Biochemist: The target is the bleomycin resistance protein from Rhodobacterales: MAPISFLETAPIFRSYDEAKARDFYIDWLGFEVSFEHRFAPELPLYMGVQRAGFVLHLSEHHGDATPGSTAFVRMTGIEDFHDEILARPNRNNRPGLDRMPWGLQVEVTDPFGNRIRFCE

The starting binder is a nanobody: QVQLQESGGGLVQAGGSLRLSCTTSGFVSFILESSWFRQAPGEEREFVGAITALSGRTDYADSVKGRFTISRDNAKNTFYLQMNSLKTEDTAVYYCARAIFRGVYKAEDVWGQGTQVTVSS

Co-folded model of the target and the binder:
């Protein structure tokens, strides 16, 4: 019998709007699209995004995810990351670089109420 | 590789019922969405309905709501379209399609070859 092994992980966040998702994840956070699936333009989008090994799926399908999910992400280079995203225009987001008991943290909130806590 | 095969098409009188099946062979690890489309002669392909893998939520085109039902049998790697109260307007070639994951970085569409449904008055 093969040993138990967990090979890949992708949290699924609820998305309601393709343009808002791209503005936040691609244009602001600097993620890349891995794939996108939509049978026709009027149907729900399911989109994979990633940056430097952090993988997310964003689903417009009802029931794939509950809005308001949070991911905690350990990383290196958080000061450079913080500088990078502050240098990009984003009307709704100006996160701080905060010292928490568990490290330096940048928390972002997407247009749908999902949060990512980047921490070094 | 992954192939889809529709079955159950045919000729049926208006008001009747028909059940289509779509069986997947060469299965990969995860199916994101399973869908039915149809195309009548001289028309563009039209969405009929879908069922999502995670929630099992179904969604239907307005023209078929209340008459058509999608279901699945994961053990047989098969999903179905139950068509009731058929109308002559439902005459079309019906296609099944599945979006499947190729790991967490890729998904792709696989389509069946189509099965004819003809509804006579």
């Amino acid at each position: 019998m093969a040993p138990i092994s967990f090979l890949e992980t992708a949290p699924i966040f609820r998305s309601y709007d393709e343009a808002k998702a791209r503005d936040f994840y691609i244009d602001w956070l600097g993620f890349e699209v891995s794939f996108e699936h939509r049978f026709a333009p009027e149907l729900p989008l399911y989109m994979g995004v990633q940056r430097a090994g952090f993988v997310l799926h964003l689903s417009e399908h009802h029931g794939d995810a509950t809005p308001g999910s949070t991911a905690f992400v350990r990383m290196t280079g958080i000061e450079d990351f913080h500088d990078e995203i502050l240098a990009r225009p984003n009307r709704n987001n100006r996160p701080g670089l905060d010292r928490m008991p568990w490290g330096l943290q940048v928390e972002v909130t997407d247009p749908f109420g999902n949060r990512i806590r980047f921490c070094e | 590789q992954v192939q889809l095969q529709e079955s159950g098409g045919g000729l049926v009188q208006a008001g009747g019922s028909l059940r289509l099946s779509c069986t997947t062979s060469g299965f990969v690890s995860f199916i994101l969405e399973s869908s039915w489309f149809r195309q009548a002669p001289g028309e563009e392909r039209e969405f009929v309905g879908a069922i999502t893998a995670l929630s099992g939520r179904t969604d239907y085109a307005d023209s078929v709501k209340g008459r058509f039902t999608i279901s699945r049998d994961n053990a047989k790697n098969t999903f179905y379209l139950q068509m009731n109260s058929l109308k002559t307007e439902d005459t079309a070639v019906y296609y099944c399609a599945r979006a499947i994951f190729r790991g967490v970085y890729k998904a792709e569409d696989v389509w069946g070859q189509g099965t004819q449904v003809t509804v006579s008055s």

Structural biologist: All the structures and binding changes we discuss are computational predictions, not measurements.

Biochemist: Numbering each chain sequentially, does Y to W at position 105, in the binder's CDR3 loop, enhance binding?

Structural biologist: No, it reduces predicted binding. The tyrosine rests against target Q50 and V55, whereas the tryptophan candidate cannot be placed reliably on the target. The larger ring may be hard to accommodate there. We keep the starting binder as the parent sequence.

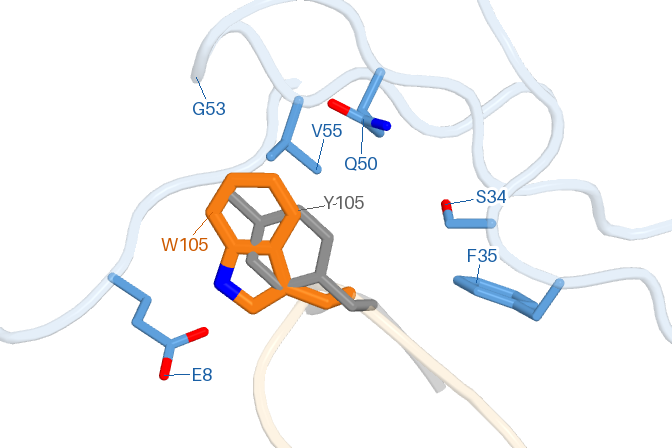
Y to W at position 105, with the old side chain gray, the new one orange and target residues, including Q50 and V55, blue. Each close-up shows one of several predicted models, with close polar atoms joined by dashes; the text counts only contacts that most of the models share.

Biochemist: Would you rate S to H at position 55, in CDR2, as positive, negative or null for affinity?

Structural biologist: Null, going by the prediction. Serine touches target G63, and histidine keeps that contact while adding a hydrogen bond to the G63 backbone. However, binder T52 loses its packing against target H61, which may offset the gain. Serine stays.

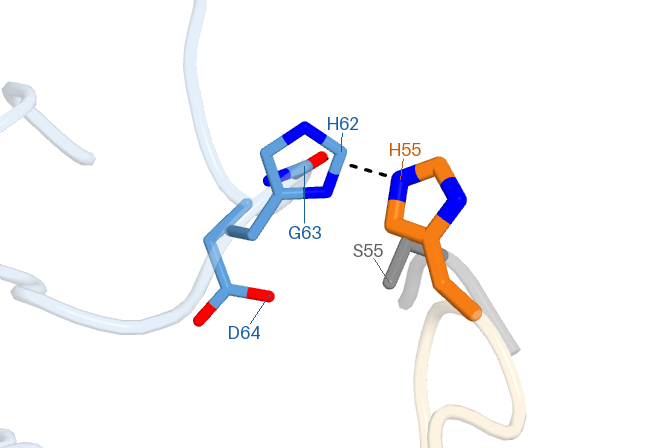
S to H at position 55, beside target H62, G63 and D64.

Biochemist: Is S to R at position 35, in CDR1, worth synthesizing if I want tighter binding?

Structural biologist: No, it is predicted to bind far worse. The small serine lies against target F39, as do binder E33, F37, A97 and A99. With arginine, no dependable binding arrangement emerges. I infer that a long, charged side chain crowds the space the target's ring needs.

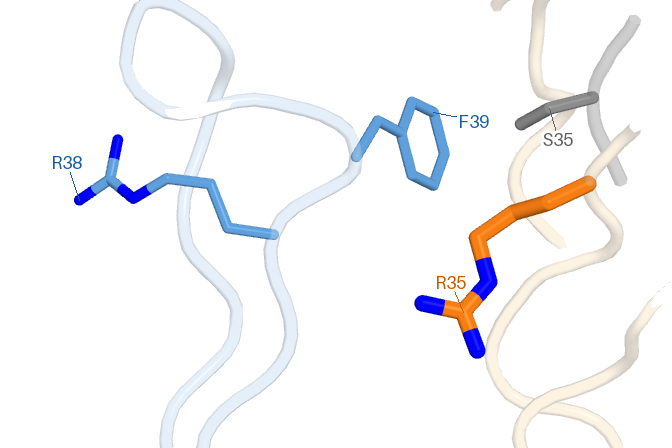
S to R at position 35, with target R38 and F39.

Biochemist: Does A to L at position 107, in CDR3, make the binder less effective?

Structural biologist: No, it is predicted to be more effective. Alanine reaches only target F35, while leucine also reaches H37 on the same strand. The larger hydrophobic side chain probably covers these rings more fully, although binder S55 loses contact with target G63. This candidate becomes the parent sequence.

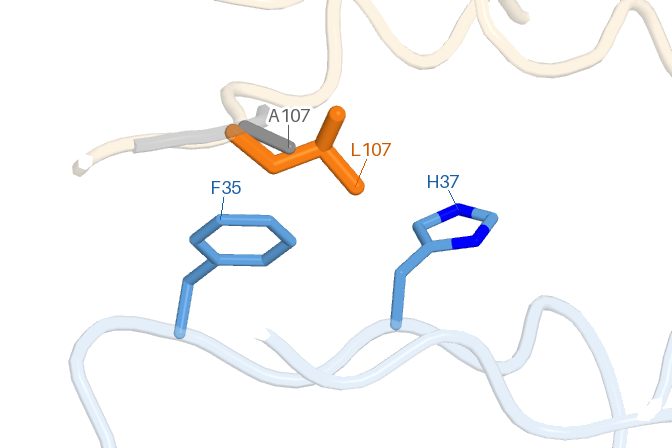
A to L at position 107, alongside target F35 and H37.

Biochemist: Does T to M at position 52, in CDR2, enhance binding?

Structural biologist: No, modelled binding is about the same. Threonine only grazes target H61 and D64, and methionine settles against H61. That closer contact with the loop brings no evident benefit, so threonine stays.

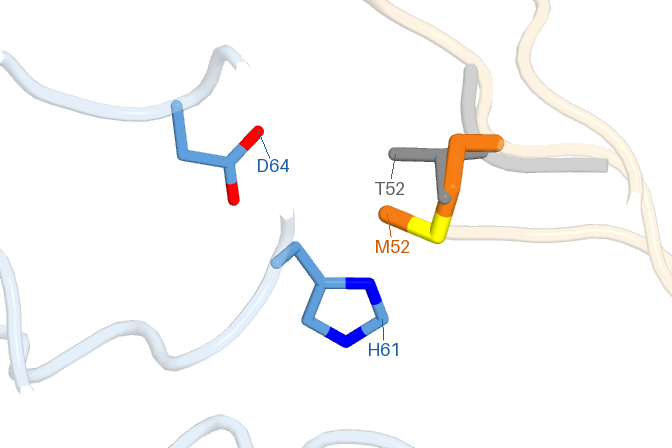
T to M at position 52, near target H61 and D64.

Biochemist: How would you rate Y to F at position 105 for affinity?

Structural biologist: Strongly negative in the prediction. Phenylalanine lacks tyrosine's hydroxyl but still meets target Q50 and V55. Elsewhere, binder L32 loses contact with target H37. These small differences do not readily explain so large a drop, and the parent sequence stands.

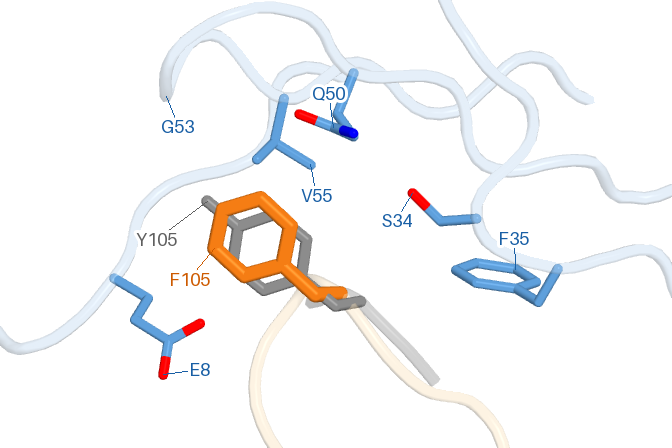
Y to F at position 105, among target residues including E8, Q50 and V55.

Biochemist: For tighter binding, is V to S at position 104, in CDR3, worth making?

Structural biologist: No, expect much weaker binding. Valine nestles against target E8, A10 and V55, and its backbone forms hydrogen bonds with target E8 and H57. The serine candidate has no trustworthy placement. Serine has the same backbone groups, so the likely problem is the loss of nonpolar packing that holds them in position.

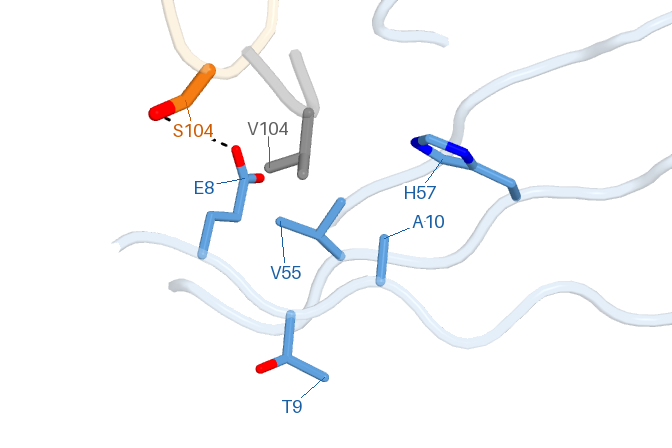
V to S at position 104, with target E8, A10, V55 and H57.

Biochemist: Does L to S at position 32, in CDR1, render the binder less effective?

Structural biologist: Yes, far less effective, as modelled. Leucine lies against the rings of target H37 and Y46, and with serine the arrangement of the complex becomes uncertain. A short polar side chain presumably cannot replace leucine's hydrophobic surface across those rings.

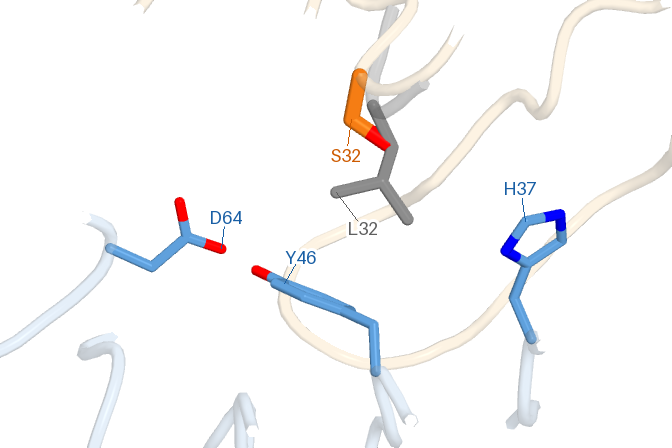
L to S at position 32, with the candidate overlaid on the parent sequence's pose near target H37, Y46 and D64.

Biochemist: Does L to G at position 107 improve binding?

Structural biologist: No, predicted binding falls sharply. Glycine removes the side chain that covers target F35 and H37, and the candidate finds no convincing fit. Lost packing is a plausible cause, and extra flexibility in CDR3 may contribute. Leucine stays.

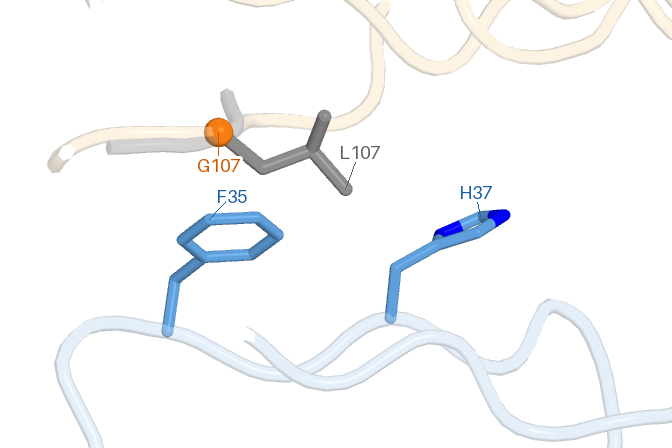
L to G at position 107, next to target F35 and H37.

Biochemist: Is Y to L at position 105 positive, negative or null for affinity?

Structural biologist: Most likely null, according to the prediction. Leucine preserves the contacts with target Q50 and V55 and adds one with target S34. So neither an aromatic ring nor a hydroxyl seems essential, and the missing hydroxyl alone cannot account for phenylalanine's result. The parent sequence keeps tyrosine.

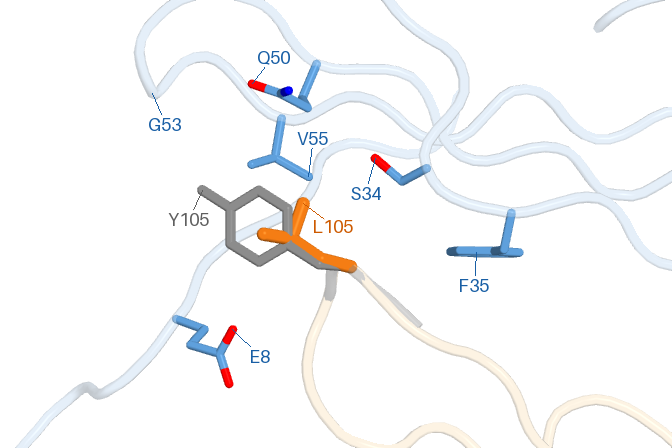
Y to L at position 105, with nearby target residues including S34, Q50 and V55.

Biochemist: Would D to N at position 59, in CDR2, be worth synthesizing for tighter binding?

Structural biologist: Yes, likely worth it, as computed binding improves. Both side chains touch target L43, so the contacts alone do not explain the gain. Perhaps a neutral amide is easier than a charged carboxylate to hold beside a hydrophobic residue. N59 joins L107 in the parent sequence.

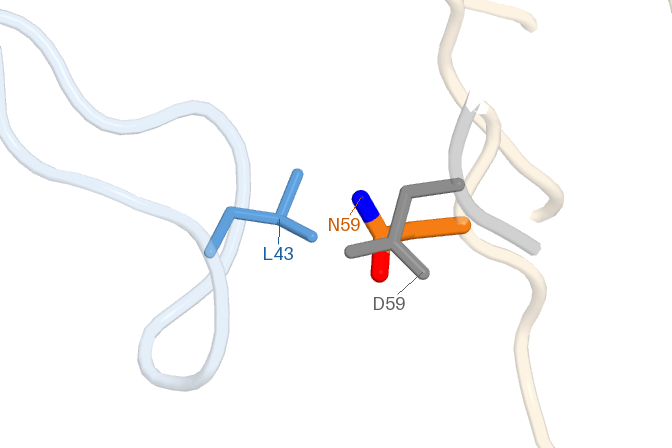
D to N at position 59, beside target L43.

Biochemist: Does D to Y at position 109, in CDR3, leave the binder less effective?

Structural biologist: No, the prediction makes it more effective. Aspartate forms a hydrogen bond with target H37, and tyrosine does too while also packing against H37 and F39. In addition, binder E33 gains a hydrogen bond to target H37, and binder S55 regains contact with target G63. Tyrosine probably suits this spot because it combines a polar tip with a broad packing surface. We carry Y109 forward.

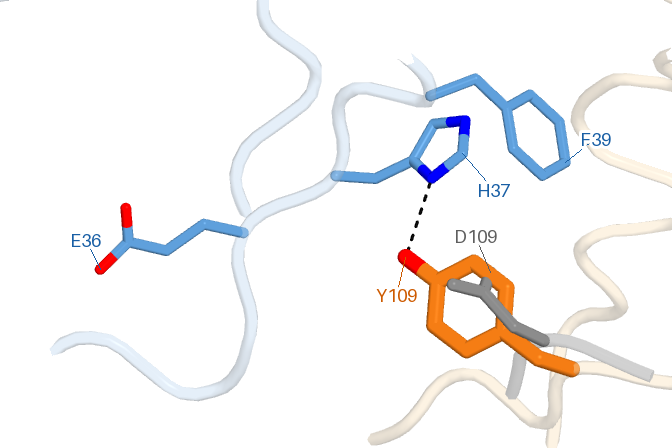
D to Y at position 109, with target E36, H37 and F39.

Biochemist: Does L to R at position 32 enhance binding?

Structural biologist: No, it reduces modelled binding. Arginine retains leucine's contact with target Y46 and forms a salt bridge with target D64, but gives up target H37. Binder S55 also loses its contact with target G63 and its hydrogen bond to the target H62 backbone. The charge pair apparently cannot repay those losses. Together with the serine result, this suggests a preference for hydrophobic packing here.

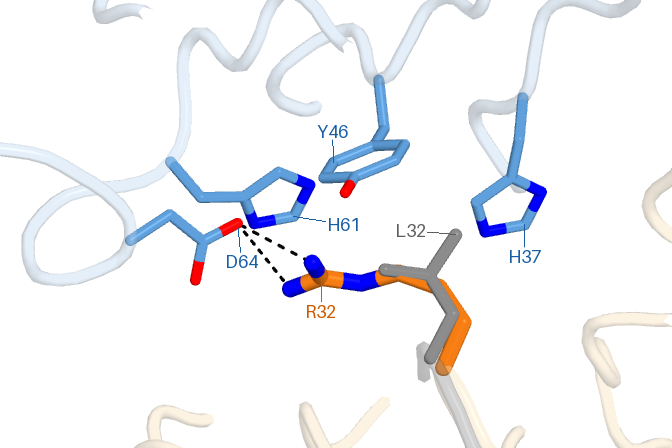
L to R at position 32, among target H37, Y46, H61 and D64.

Biochemist: How does R to L at position 57, in CDR2, rate for affinity?

Structural biologist: The predicted effect is about null. Arginine both touches target H62 and forms a hydrogen bond with it, while leucine keeps only the packing. Binder S55 gains a hydrogen bond to the target G63 backbone, which may compensate. Arginine stays.

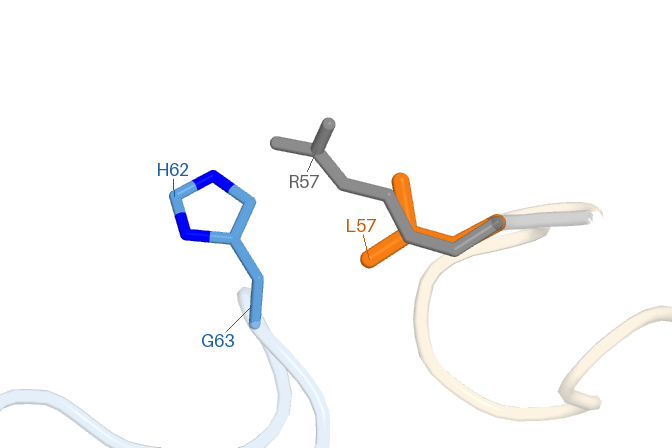
R to L at position 57, near target H62 and G63.

Biochemist: Is L to F at position 107 worth making if my goal is tighter binding?

Structural biologist: No, it is expected to bind far worse. Phenylalanine meets target F35 and H37 just as leucine does, and binder E33 even gains packing against target H37, so the contacts offer no clear cause. With glycine and alanine also behind leucine, I suspect the site needs moderate bulk and fits a rigid ring poorly.

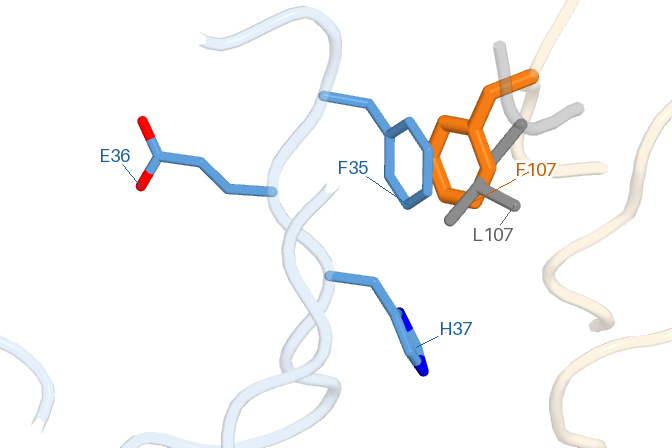
L to F at position 107, alongside target F35, E36 and H37.

Biochemist: Does Y to T at position 105 make the binder less effective?

Structural biologist: No, it is computed to be about equally effective. Threonine loses tyrosine's contact with target Q50 but keeps target V55, suggesting that Q50 is dispensable in this background. Threonine and leucine are thus tolerated where tryptophan and phenylalanine are not, a pattern that no simple rule of size or polarity explains. Tyrosine stays.

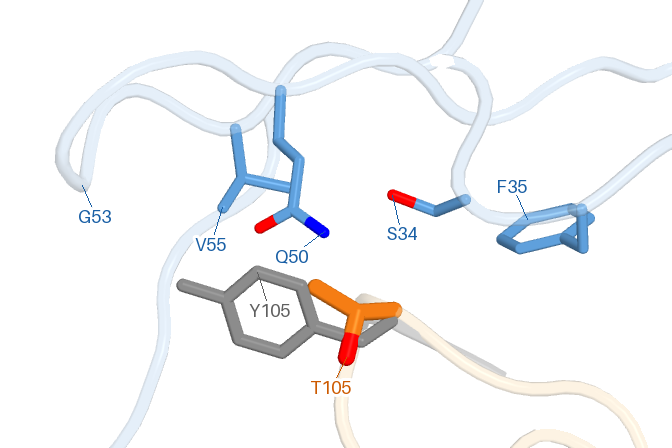
Y to T at position 105, with target residues including F35, Q50 and V55.

Biochemist: With N59 and Y109 now in the parent sequence, does T to M at position 52 enhance binding?

Structural biologist: No, predicted binding is again essentially unaltered. Here both threonine and methionine rest against target H61, and binder S55 loses its hydrogen bond to the target H62 backbone. The longer side chain seems to offer no net advantage in either background.

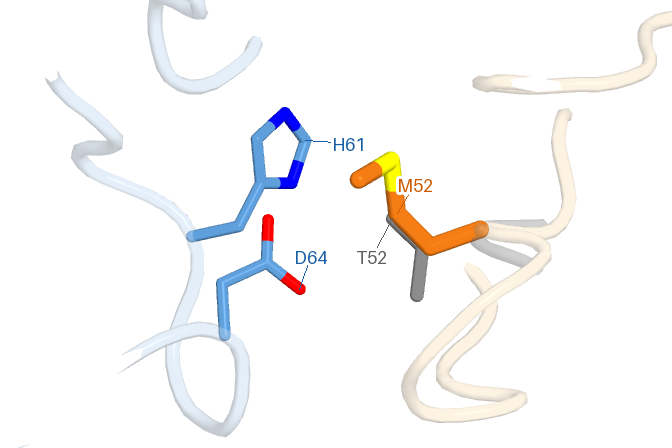
T to M at position 52 in the updated parent sequence, near target H61 and D64.

Biochemist: Which candidate ranks best overall?

Structural biologist: The one combining A to L at position 107, D to N at position 59 and D to Y at position 109. It is predicted to bind far better than the starting binder, and its interface is modelled with confidence. Its sequence is: QVQLQESGGGLVQAGGSLRLSCTTSGFVSFILESSWFRQAPGEEREFVGAITALSGRTNYADSVKGRFTISRDNAKNTFYLQMNSLKTEDTAVYYCARAIFRGVYKLEYVWGQGTQVTVSS

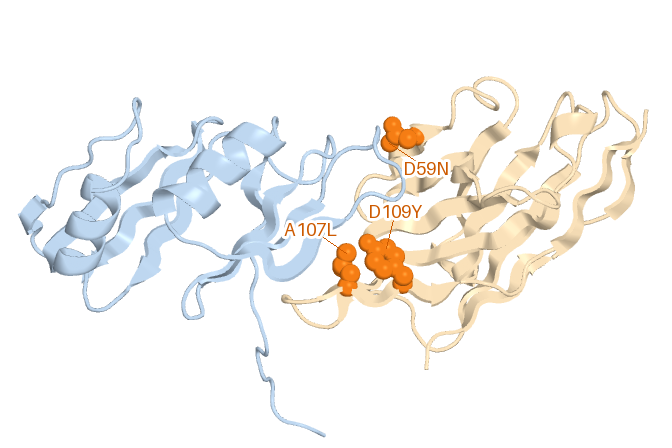
The whole final complex, with the target pale blue, the binder pale orange and the side chains that differ from the start as orange spheres.

Biochemist: So what does this target want from a binder?

Structural biologist: The predictions favor close, mostly hydrophobic coverage of target F35, H37, F39 and Y46. On the binder, that means leucines at 32 and 107, and a tyrosine at 109 that both packs and forms a hydrogen bond. Binder F101 also contacts this surface, though no edit tests it. They also favor a small residue at binder position 35, valine at 104 with its backbone hydrogen bonds, and neutral asparagine over aspartate at 59.

Binder positions 52, 55 and 57, facing the target loop from H61 to D64, accept the edits tried without predicted gain, and position 105 accepts tyrosine, leucine or threonine. The predictions argue against arginine at 35, serine or arginine at 32, serine at 104, glycine or phenylalanine at 107, and tryptophan or phenylalanine at 105. A well-fitting side chain appears to matter more here than an added hydrogen bond or salt bridge alone.